# A nanobody against an archaeal RNA-binding protein

The surface this nanobody covers on its target, an archaeal RNA-binding protein, is a largely hydrophobic patch built from strands, loops and a short stretch of helix. A lysine and some acidic residues line its rim.

Target sequence: MNKLTIGSKCVIYSVASHDSIMKTTGIFRGFVALGEDTSLSIELGEEHGELKGKIRLIPMGSIAAVDVIELAEEEEEEDEGEKIYYS

Starting nanobody: QVQLQESGGGLVQAGGSLRLSCTTSGFTFPVISISWFRQAPGEEREFVGAINHLFDYTDYADSVKGRFTISRDNAKNTFYLQMNSLKTEDTAVYYCAKLNGPGYTQNPNAYDYWGQGTQVTVSS

Here is the predicted structure of the unmutated complex.
């Protein structure tokens, strides 16, 4: 199973208030800890109109499904021809 | 039908190590995220840690960070909790749990699936 890499384009379906499903389309940018829980950081796409380019934080526990639209290429963790390590 | 089952608990001296297993079965899709909780007598269930293979993310409670490690086997049917440098304060019943979905949360009340638990007792 391939992991969802940072930079991947995806659609996140999450449970919002009142048991509705919220659909978030954008680029997975990483994780943010809010208190004791962790959220995904999603940079919103054009589908969100004026919110395009803004960051939406989605609690991982609220996620019902993830559609992976385009998987970003993983960074190398080791390179024989470069400095010892980079991030 | 769907089942989580813990094993590997027991009695261990402080400073020792123990590895717990959480075997999953009956799920339609491979389980990608498992959380561990523990409960001492008279206390509420406490988050220990979680692993999520979809997002390649691990999370640990501050009280166990650096001492406990969660992993998954290649068959993806079993998750492990490796407990090192055990303290008497780690004495509890340990549970594995899973949300109905791909994520995790530190809130035990959100979980849909629970194992029956395995006792870990750390003696001084």
């Amino acid at each position: 199973m391939n992991k969802l890499t940072i930079g991947s384009k995806c659609v996140i379906y999450s449970v919002a208030s009142h048991d509705s499903i919220m659909k978030t389309t954008g680029i997975f940018r990483g994780f943010v800890a809010l208190g004791e829980d962790t959220s995904l950081s999603i940079e919103l796409g054009e589908e969100h109109g004026e919110l395009k380019g803004k960051i939406r934080l989605i609690p991982m526990g609220s996620i019902a499904a993830v559609d992976v639209i385009e998987l970003a290429e993983e960074e190398e963790e080791e390179d024989e021809g470069e400095k010892i390590y980079y991030s | 039908q769907v089942q989580l089952q813990e094993s590997g608990g027991g009695l261990v001296q402080a400073g020792g190590s123990l590895r717990l297993s959480c075997t999953t079965s009956g799920f339609t899709f491979p389980v990608i995220s498992i959380s561990w909780f523990r409960q001492a007598p008279g206390e509420e269930r406490e988050f220990v840690g979680a692993i999520n293979h979809l997002f390649d993310y691990t999370d640990y409670a501050d009280s166990v960070k650096g001492r406990f490690t969660i992993s998954r086997d290649n068959a993806k049917n079993t998750f492990y909790l490796q407990m090192n440098s055990l303290k008497t304060e780690d004495t509890a019943v340990y549970y594995c749990a899973k949300l109905n979905g791909p994520g995790y949360t530190q809130n035990p009340n959100a979980y849909d699936y629970w194992g029956q638990g395995t006792q870990v007792t750390v003696s001084s």

Numbering is sequential along each chain. Structures and effects alike come from comparing computed models, with nothing measured. Each candidate mutates the running best, initially the starting nanobody, and replaces it only if it ranks higher.

## The target's N-terminus and helix

Binder I32 in CDR1 rests on target M1, H53 in CDR2 grazes target K3, and Y104 in CDR3 lies against target M60 while hydrogen-bonding to T38 and the G61 backbone. Would I32R, H53Y and Y104L hurt binding?

No, they should help, and all carry forward. R32 hydrogen-bonds to the target backbone at M1 and N2, while Y53 only brushes N2 and K3. L104 keeps M60 and G61 but loses T38, and binder Y57 takes over from N52 against target M60. No single mutation can be credited.

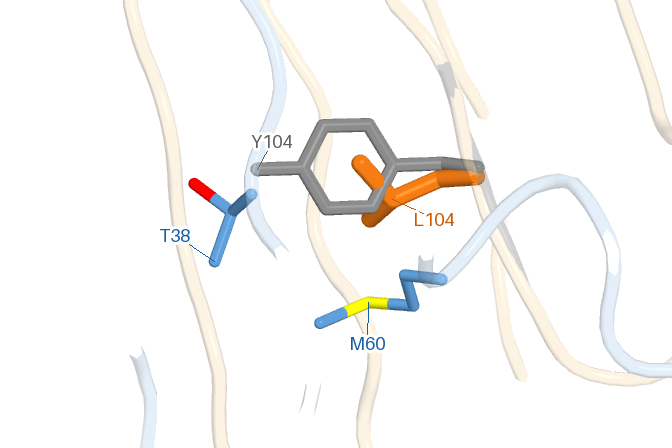
Y104L beside target T38 and M60, with the old side chain gray, the new one orange and target residues blue. Throughout, dashed lines are the polar contacts of just the one model drawn; the description keeps to bonds found in a majority of the models.

Binder L104 touches target M60 and shares a backbone hydrogen bond with G61. What does L104F do to binding?

It strengthens predicted binding and is kept. The partners are unchanged, so the contacts alone do not explain the gain; a broad ring may fit the methionine better than leucine does.

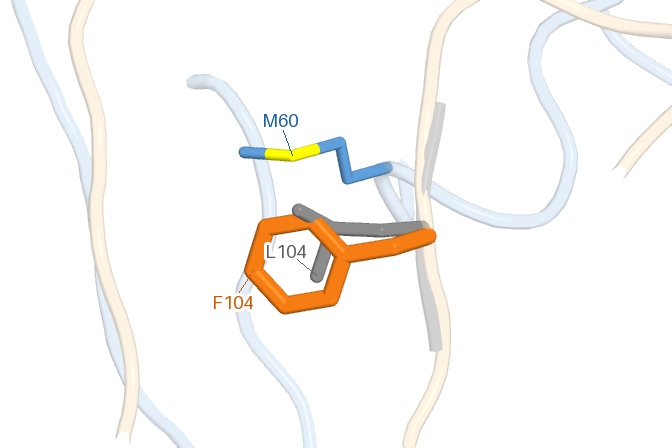
L104F beside target M60.

## CDR3 along the target's loop and strand

Binder G101 skims target I63 and A64, and P102 sits against both. Will G101R with P102G let the binder engage more strongly?

No, far less strongly in the prediction, which cannot place the binder reliably. Arginine may crowd the loop, or glycine may remove needed packing and rigidity.

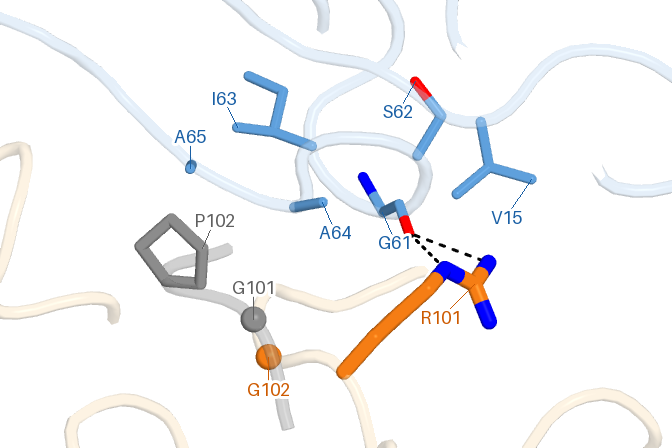
G101R and P102G near target V15 and G61 through A65.

Binder P102 therefore remains against target I63 and A64. Is P102L expected to enhance or reduce affinity?

It is expected to enhance it, and joins the running best. L102 contacts target I63, A64, A65 and V66 and forms a backbone hydrogen bond with I63. Unlike proline, leucine has a backbone NH to donate, which probably helps alongside its longer hydrophobic reach.

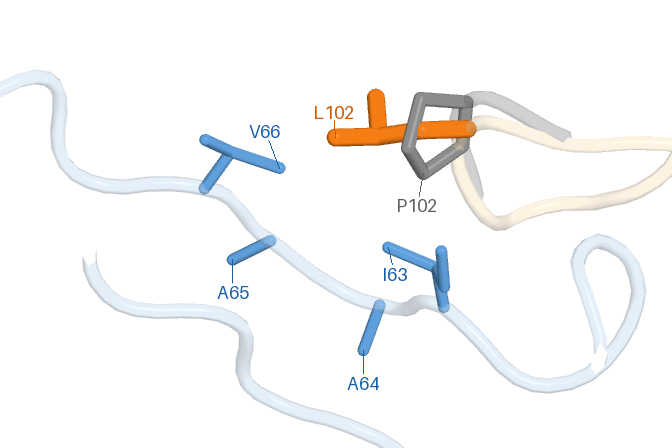
P102L beside target I63 through V66.

## The rim and the hydrophobic center

Binder R32 and L54 hydrogen-bond to the target backbone at N2 and L4 respectively, and T105 bonds to target D37. Would R32K, L54T and T105S hurt binding?

Yes, they are predicted to hurt badly, leaving no trustworthy pose. Lysine and serine are conservative substitutions, but that is not enough to pin the loss on L54T.

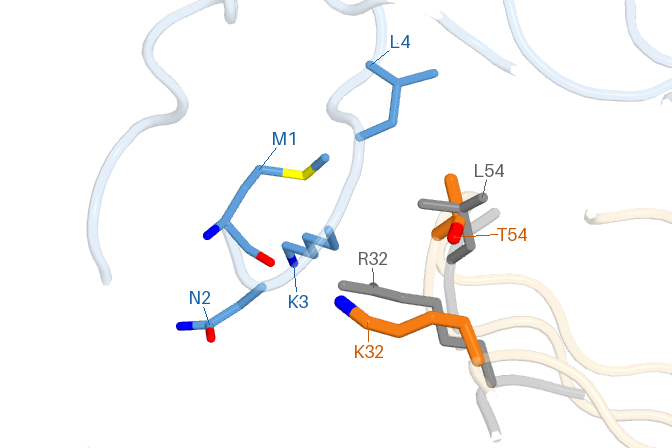
L54T and R32K near target M1 through L4.

Alongside those bonds from binder R32 and L54, Y57 lies against target F31, T38 and M60 and hydrogen-bonds to T38. What do R32Y, L54A and Y57S do to binding?

They greatly weaken modelled binding, and the binder's position becomes uncertain. Alanine and serine plausibly leave too little side chain to cover the patch.

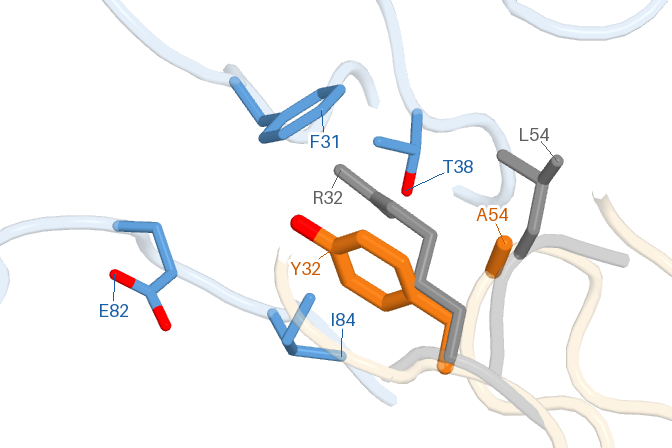
L54A and R32Y with target F31, T38, E82 and I84, the old binder overlaid on the new pose.

Binder L102 lines target I63 through V66, while T105 bonds to target D37. Will L102H and T105H give a stronger hold?

No, a much weaker one is predicted, without a dependable pose. Histidine may be too polar for the first site or too bulky for the second.

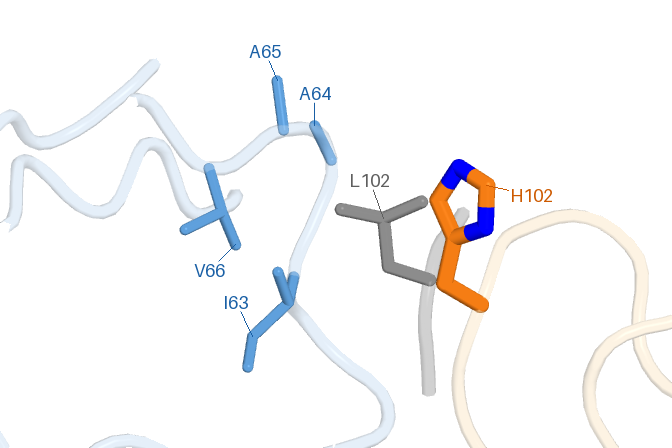
L102H beside target I63 through V66.

Binder F55 nestles among target L4, F31, L40, M60, I63 and V66, while Y57 and T105 bond to target T38 and D37 respectively. Should F55W, Y57N and T105S raise or lower affinity?

They are expected to lower it sharply, and the new contacts are unreliable. Tryptophan may overfill the pocket, and asparagine lacks tyrosine's packing surface.

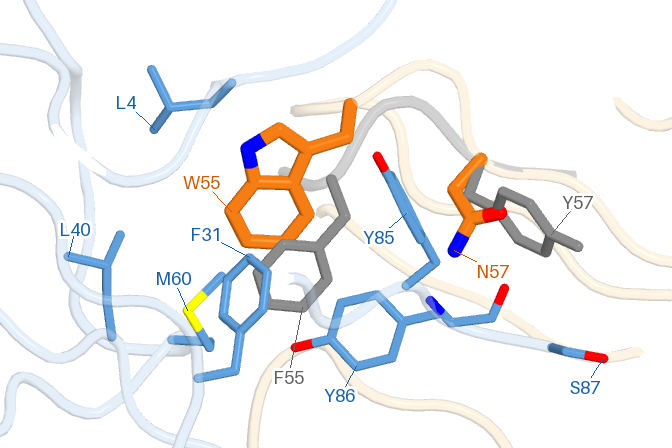
F55W and Y57N with target L4, F31, L40, M60 and Y85 through S87, the old binder overlaid on the new pose.

Binder L102 covers target I63 through V66, and Q106 leans on target E36, hydrogen-bonding to its backbone and to D37. Would L102G and Q106R hurt how the binder sticks?

Yes, severely, according to a prediction that settles on no clear pose. Arginine might seem suited to an acidic rim, but any attraction may be outweighed by losing leucine's packing.

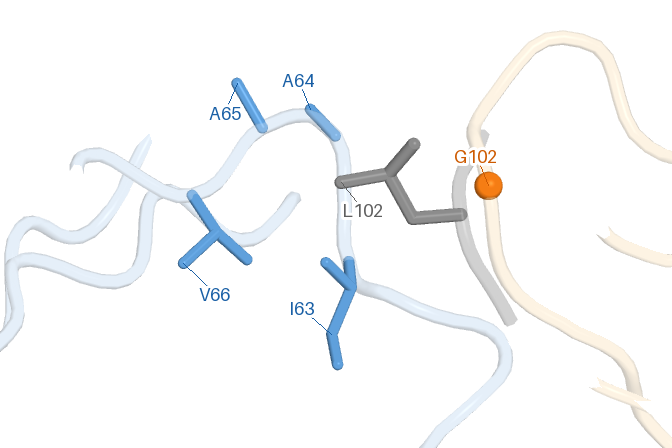
L102G beside target I63 through V66.

## Around target E36, D37 and T38

Binder F104 meets target M60 and G61, while R32 bonds to the backbone of target N2. What do R32I and F104Y do to binding?

They strengthen computed binding, so both starting residues return to the running best. I32 makes no steady contact, whereas Y104 keeps M60 and G61 and regains the hydrogen bond to target T38. Its hydroxyl is a plausible contributor, though neither mutation is tested alone.

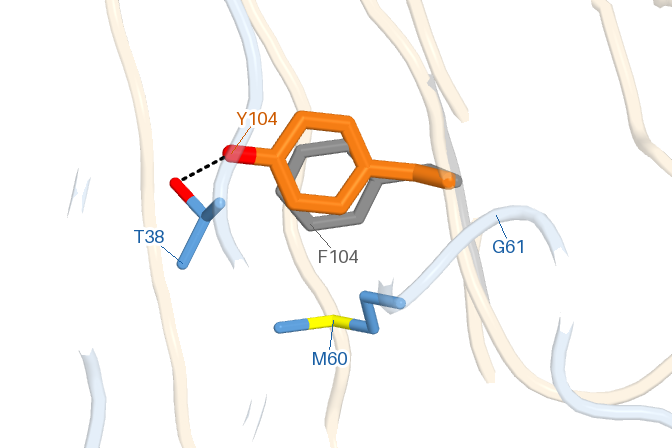
F104Y beside target T38, M60 and G61.

Binder Q106 bonds to the target E36 backbone through its side chain, and to D37 through its own backbone. Will Q106Y let the binder engage more strongly?

No, it should engage far less strongly. Y106 retains E36 packing and the D37 bond but loses the bond to E36. Binder F55 also loses target V66, and Y57 loses its T38 bond and M60 contact, suggesting that glutamine's amide helps seat the wider interface.

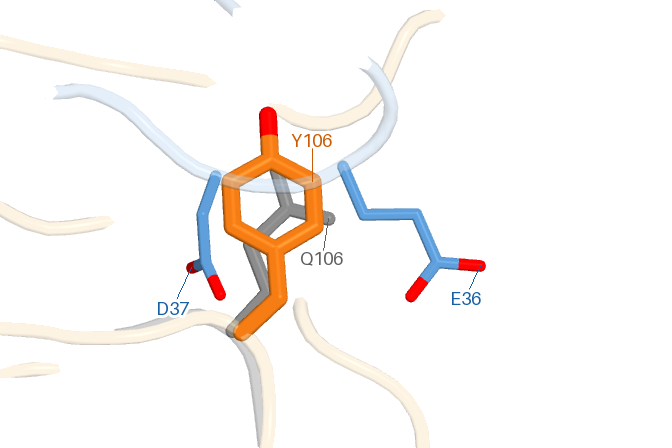
Q106Y beside target E36 and D37.

## CDR2 and CDR3 across the patch

Binder L54 touches target K3 and bonds to L4, L102 spans target I63 through V66, and Y104 engages target T38, M60 and G61. Are L54W, L102I and Y104F expected to enhance or reduce affinity?

A large reduction is expected. W54 spreads over target N2, K3, L4, V66 and V68, but I102 loses A64, F104 loses the T38 bond, and binder F55 loses V66. Extra contact at the edge apparently cannot offset a poorer fit elsewhere.

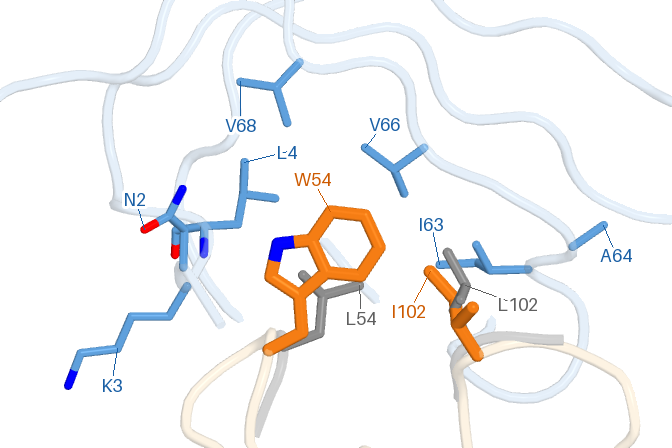
L102I and L54W near target N2 through L4, I63, A64, V66 and V68.

Binder N52 touches target M60, D56 forms a salt bridge with target K3, and Y104 bonds to target T38. Would N52L, D56G and Y104F hurt binding?

Yes, a heavy loss is predicted, with the pose in doubt. Removing both the charge that pairs with K3 and the hydroxyl that reaches T38 could explain it.

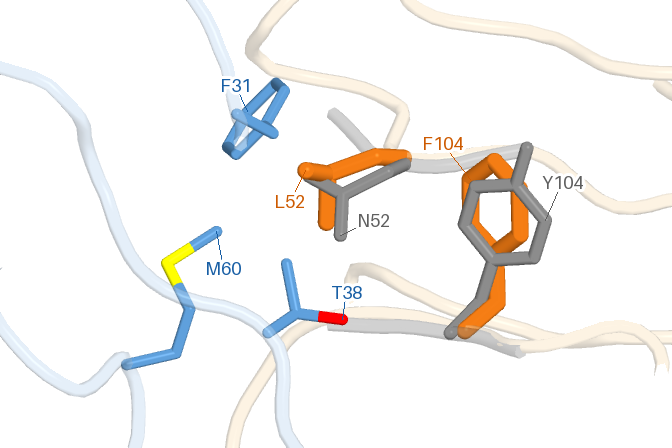
Y104F and N52L with target F31, T38 and M60, the old binder overlaid on the new pose.

Binder F55 occupies the pocket formed by target L4, F31, L40, M60, I63 and V66. What does F55I do to binding?

It weakens predicted binding drastically, and no convincing pose emerges. Isoleucine is also hydrophobic, so the pocket probably needs the ring's size and flat shape.

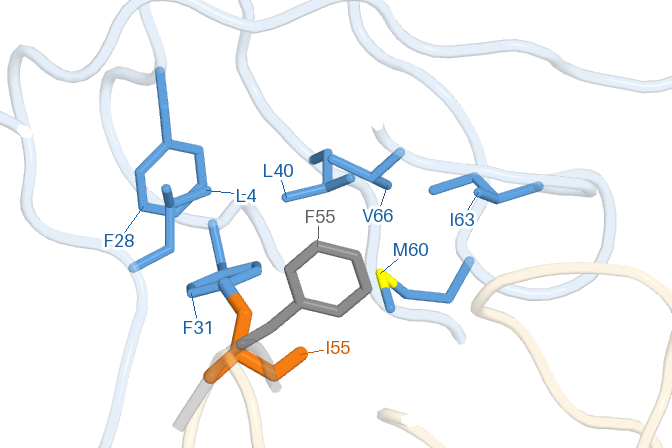
F55I among target L4, F28, F31, L40, M60, I63 and V66.

Binder F55 fills that pocket, D56 pairs with target K3, and G103 lightly brushes target M60 and I63. Will F55R, D56E and G103R tighten the hold?

No, the modelled hold is far weaker and its geometry uncertain. Arginine is likely costly at either nonpolar site, although the individual effects cannot be separated.

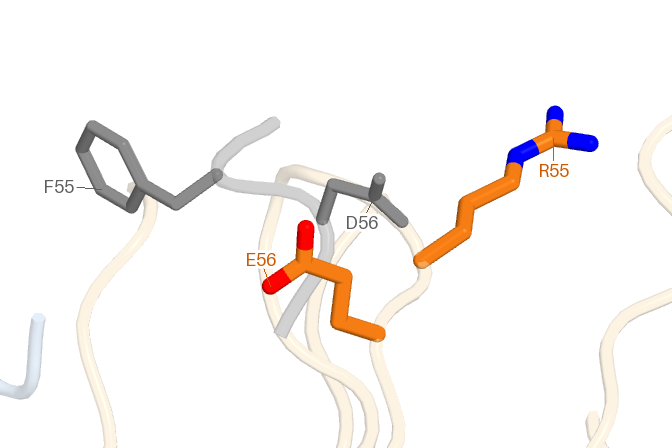
F55R and D56E shown without target residues, the old binder overlaid on the new pose.

Binder L54 and L102 make backbone hydrogen bonds with target L4 and I63 respectively, and pack beside them. Should L54I with L102G raise or lower affinity?

It is expected to fall steeply, with no reliable placement. Glycine again removes the side chain at 102, and isoleucine's branching near the backbone may disturb position 54.

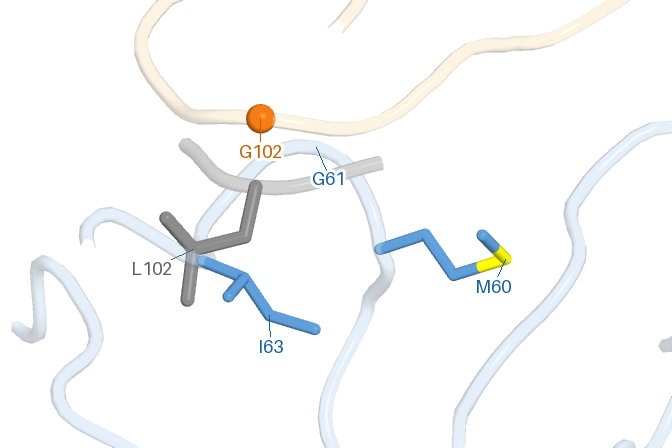
L102G with target M60, G61 and I63, the old binder overlaid on the new pose.

Binder Y57 covers target F31, T38 and M60 and hydrogen-bonds to T38. Would Y57L hurt binding?

Yes, it is predicted to hurt greatly. L57 retains only F31, binder Y104 loses its T38 bond, and binder F55 trades target V66 for F28. The tyrosine seems to keep its neighbors aligned as well as making its own contacts.

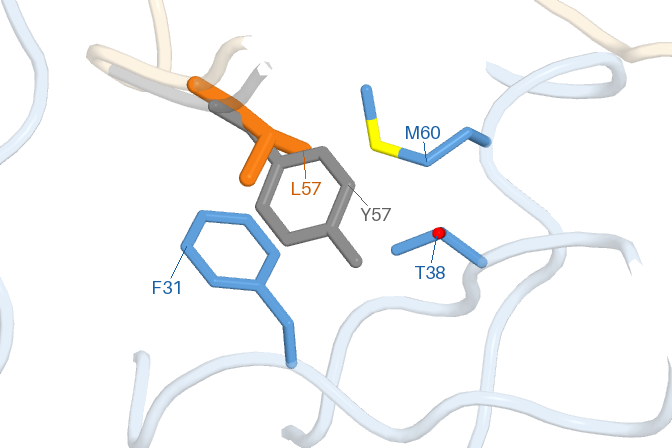
Y57L beside target F31, T38 and M60.

Binder G103 makes only glancing contact with target M60 and I63. What does G103V do to binding?

Computed binding becomes much weaker, and the pose is unresolved. The loop may lack room for a side chain here, or need backbone angles that favor glycine.

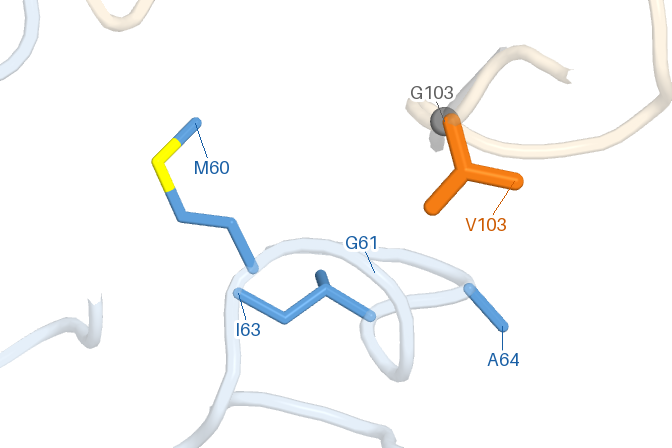
G103V with target M60, G61, I63 and A64, the old binder overlaid on the new pose.

Binder L102 lies along target I63 through V66. Will L102Y let the binder engage more strongly?

No, far less strongly, by prediction. Y102 keeps the backbone bond and contact with A65 and V66, but stops packing against I63 and A64. Binder F55 loses target V66, and Y57 loses target M60. The ring is probably too large to sit as leucine does.

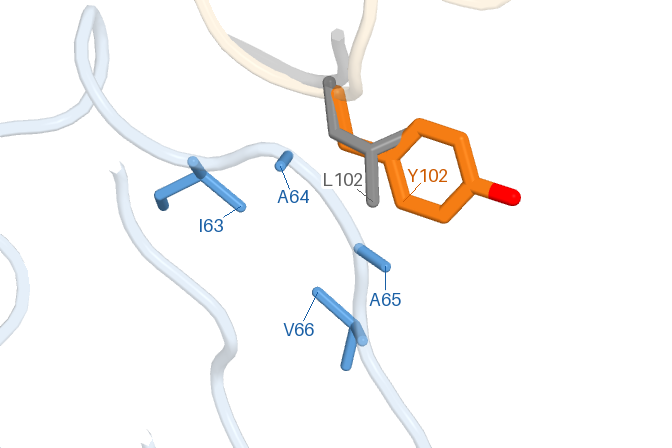
L102Y beside target I63 through V66.

## The whole interface

The best design is the candidate produced by R32I and F104Y. It ranks far above the start and has a confidently predicted interface. Its only net changes are P102L, which helps alone, and H53Y, whose effect is never isolated.

Final sequence: QVQLQESGGGLVQAGGSLRLSCTTSGFTFPVISISWFRQAPGEEREFVGAINYLFDYTDYADSVKGRFTISRDNAKNTFYLQMNSLKTEDTAVYYCAKLNGLGYTQNPNAYDYWGQGTQVTVSS

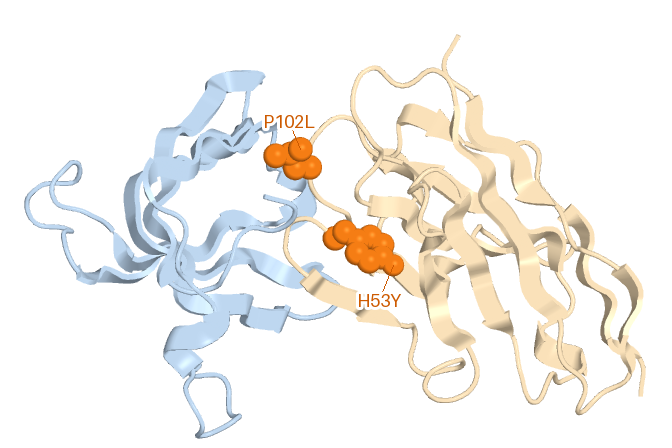
The final complex, with the target pale blue, the binder pale orange and the H53Y and P102L side chains as orange spheres.

The predictions favor a closely fitted hydrophobic center. On the binder, that means phenylalanine at 55 for the pocket, tyrosine at 57 over target F31, T38 and M60, and leucine at 102 along target I63 through V66. Position 104 favors an aromatic ring against target M60, with tyrosine also reaching T38.

Around that center, they favor glycine at 103 and glutamine at 106 for the target E36 backbone. The best design also keeps binder L54 bonded to target L4, D56 paired with target K3, and T105 bonded to target D37, though these are only mutated in combinations. The changes to avoid are stripping the rings from 55 or 57, adding bulk at 103 or 106, and putting tyrosine, and probably glycine or histidine, at 102.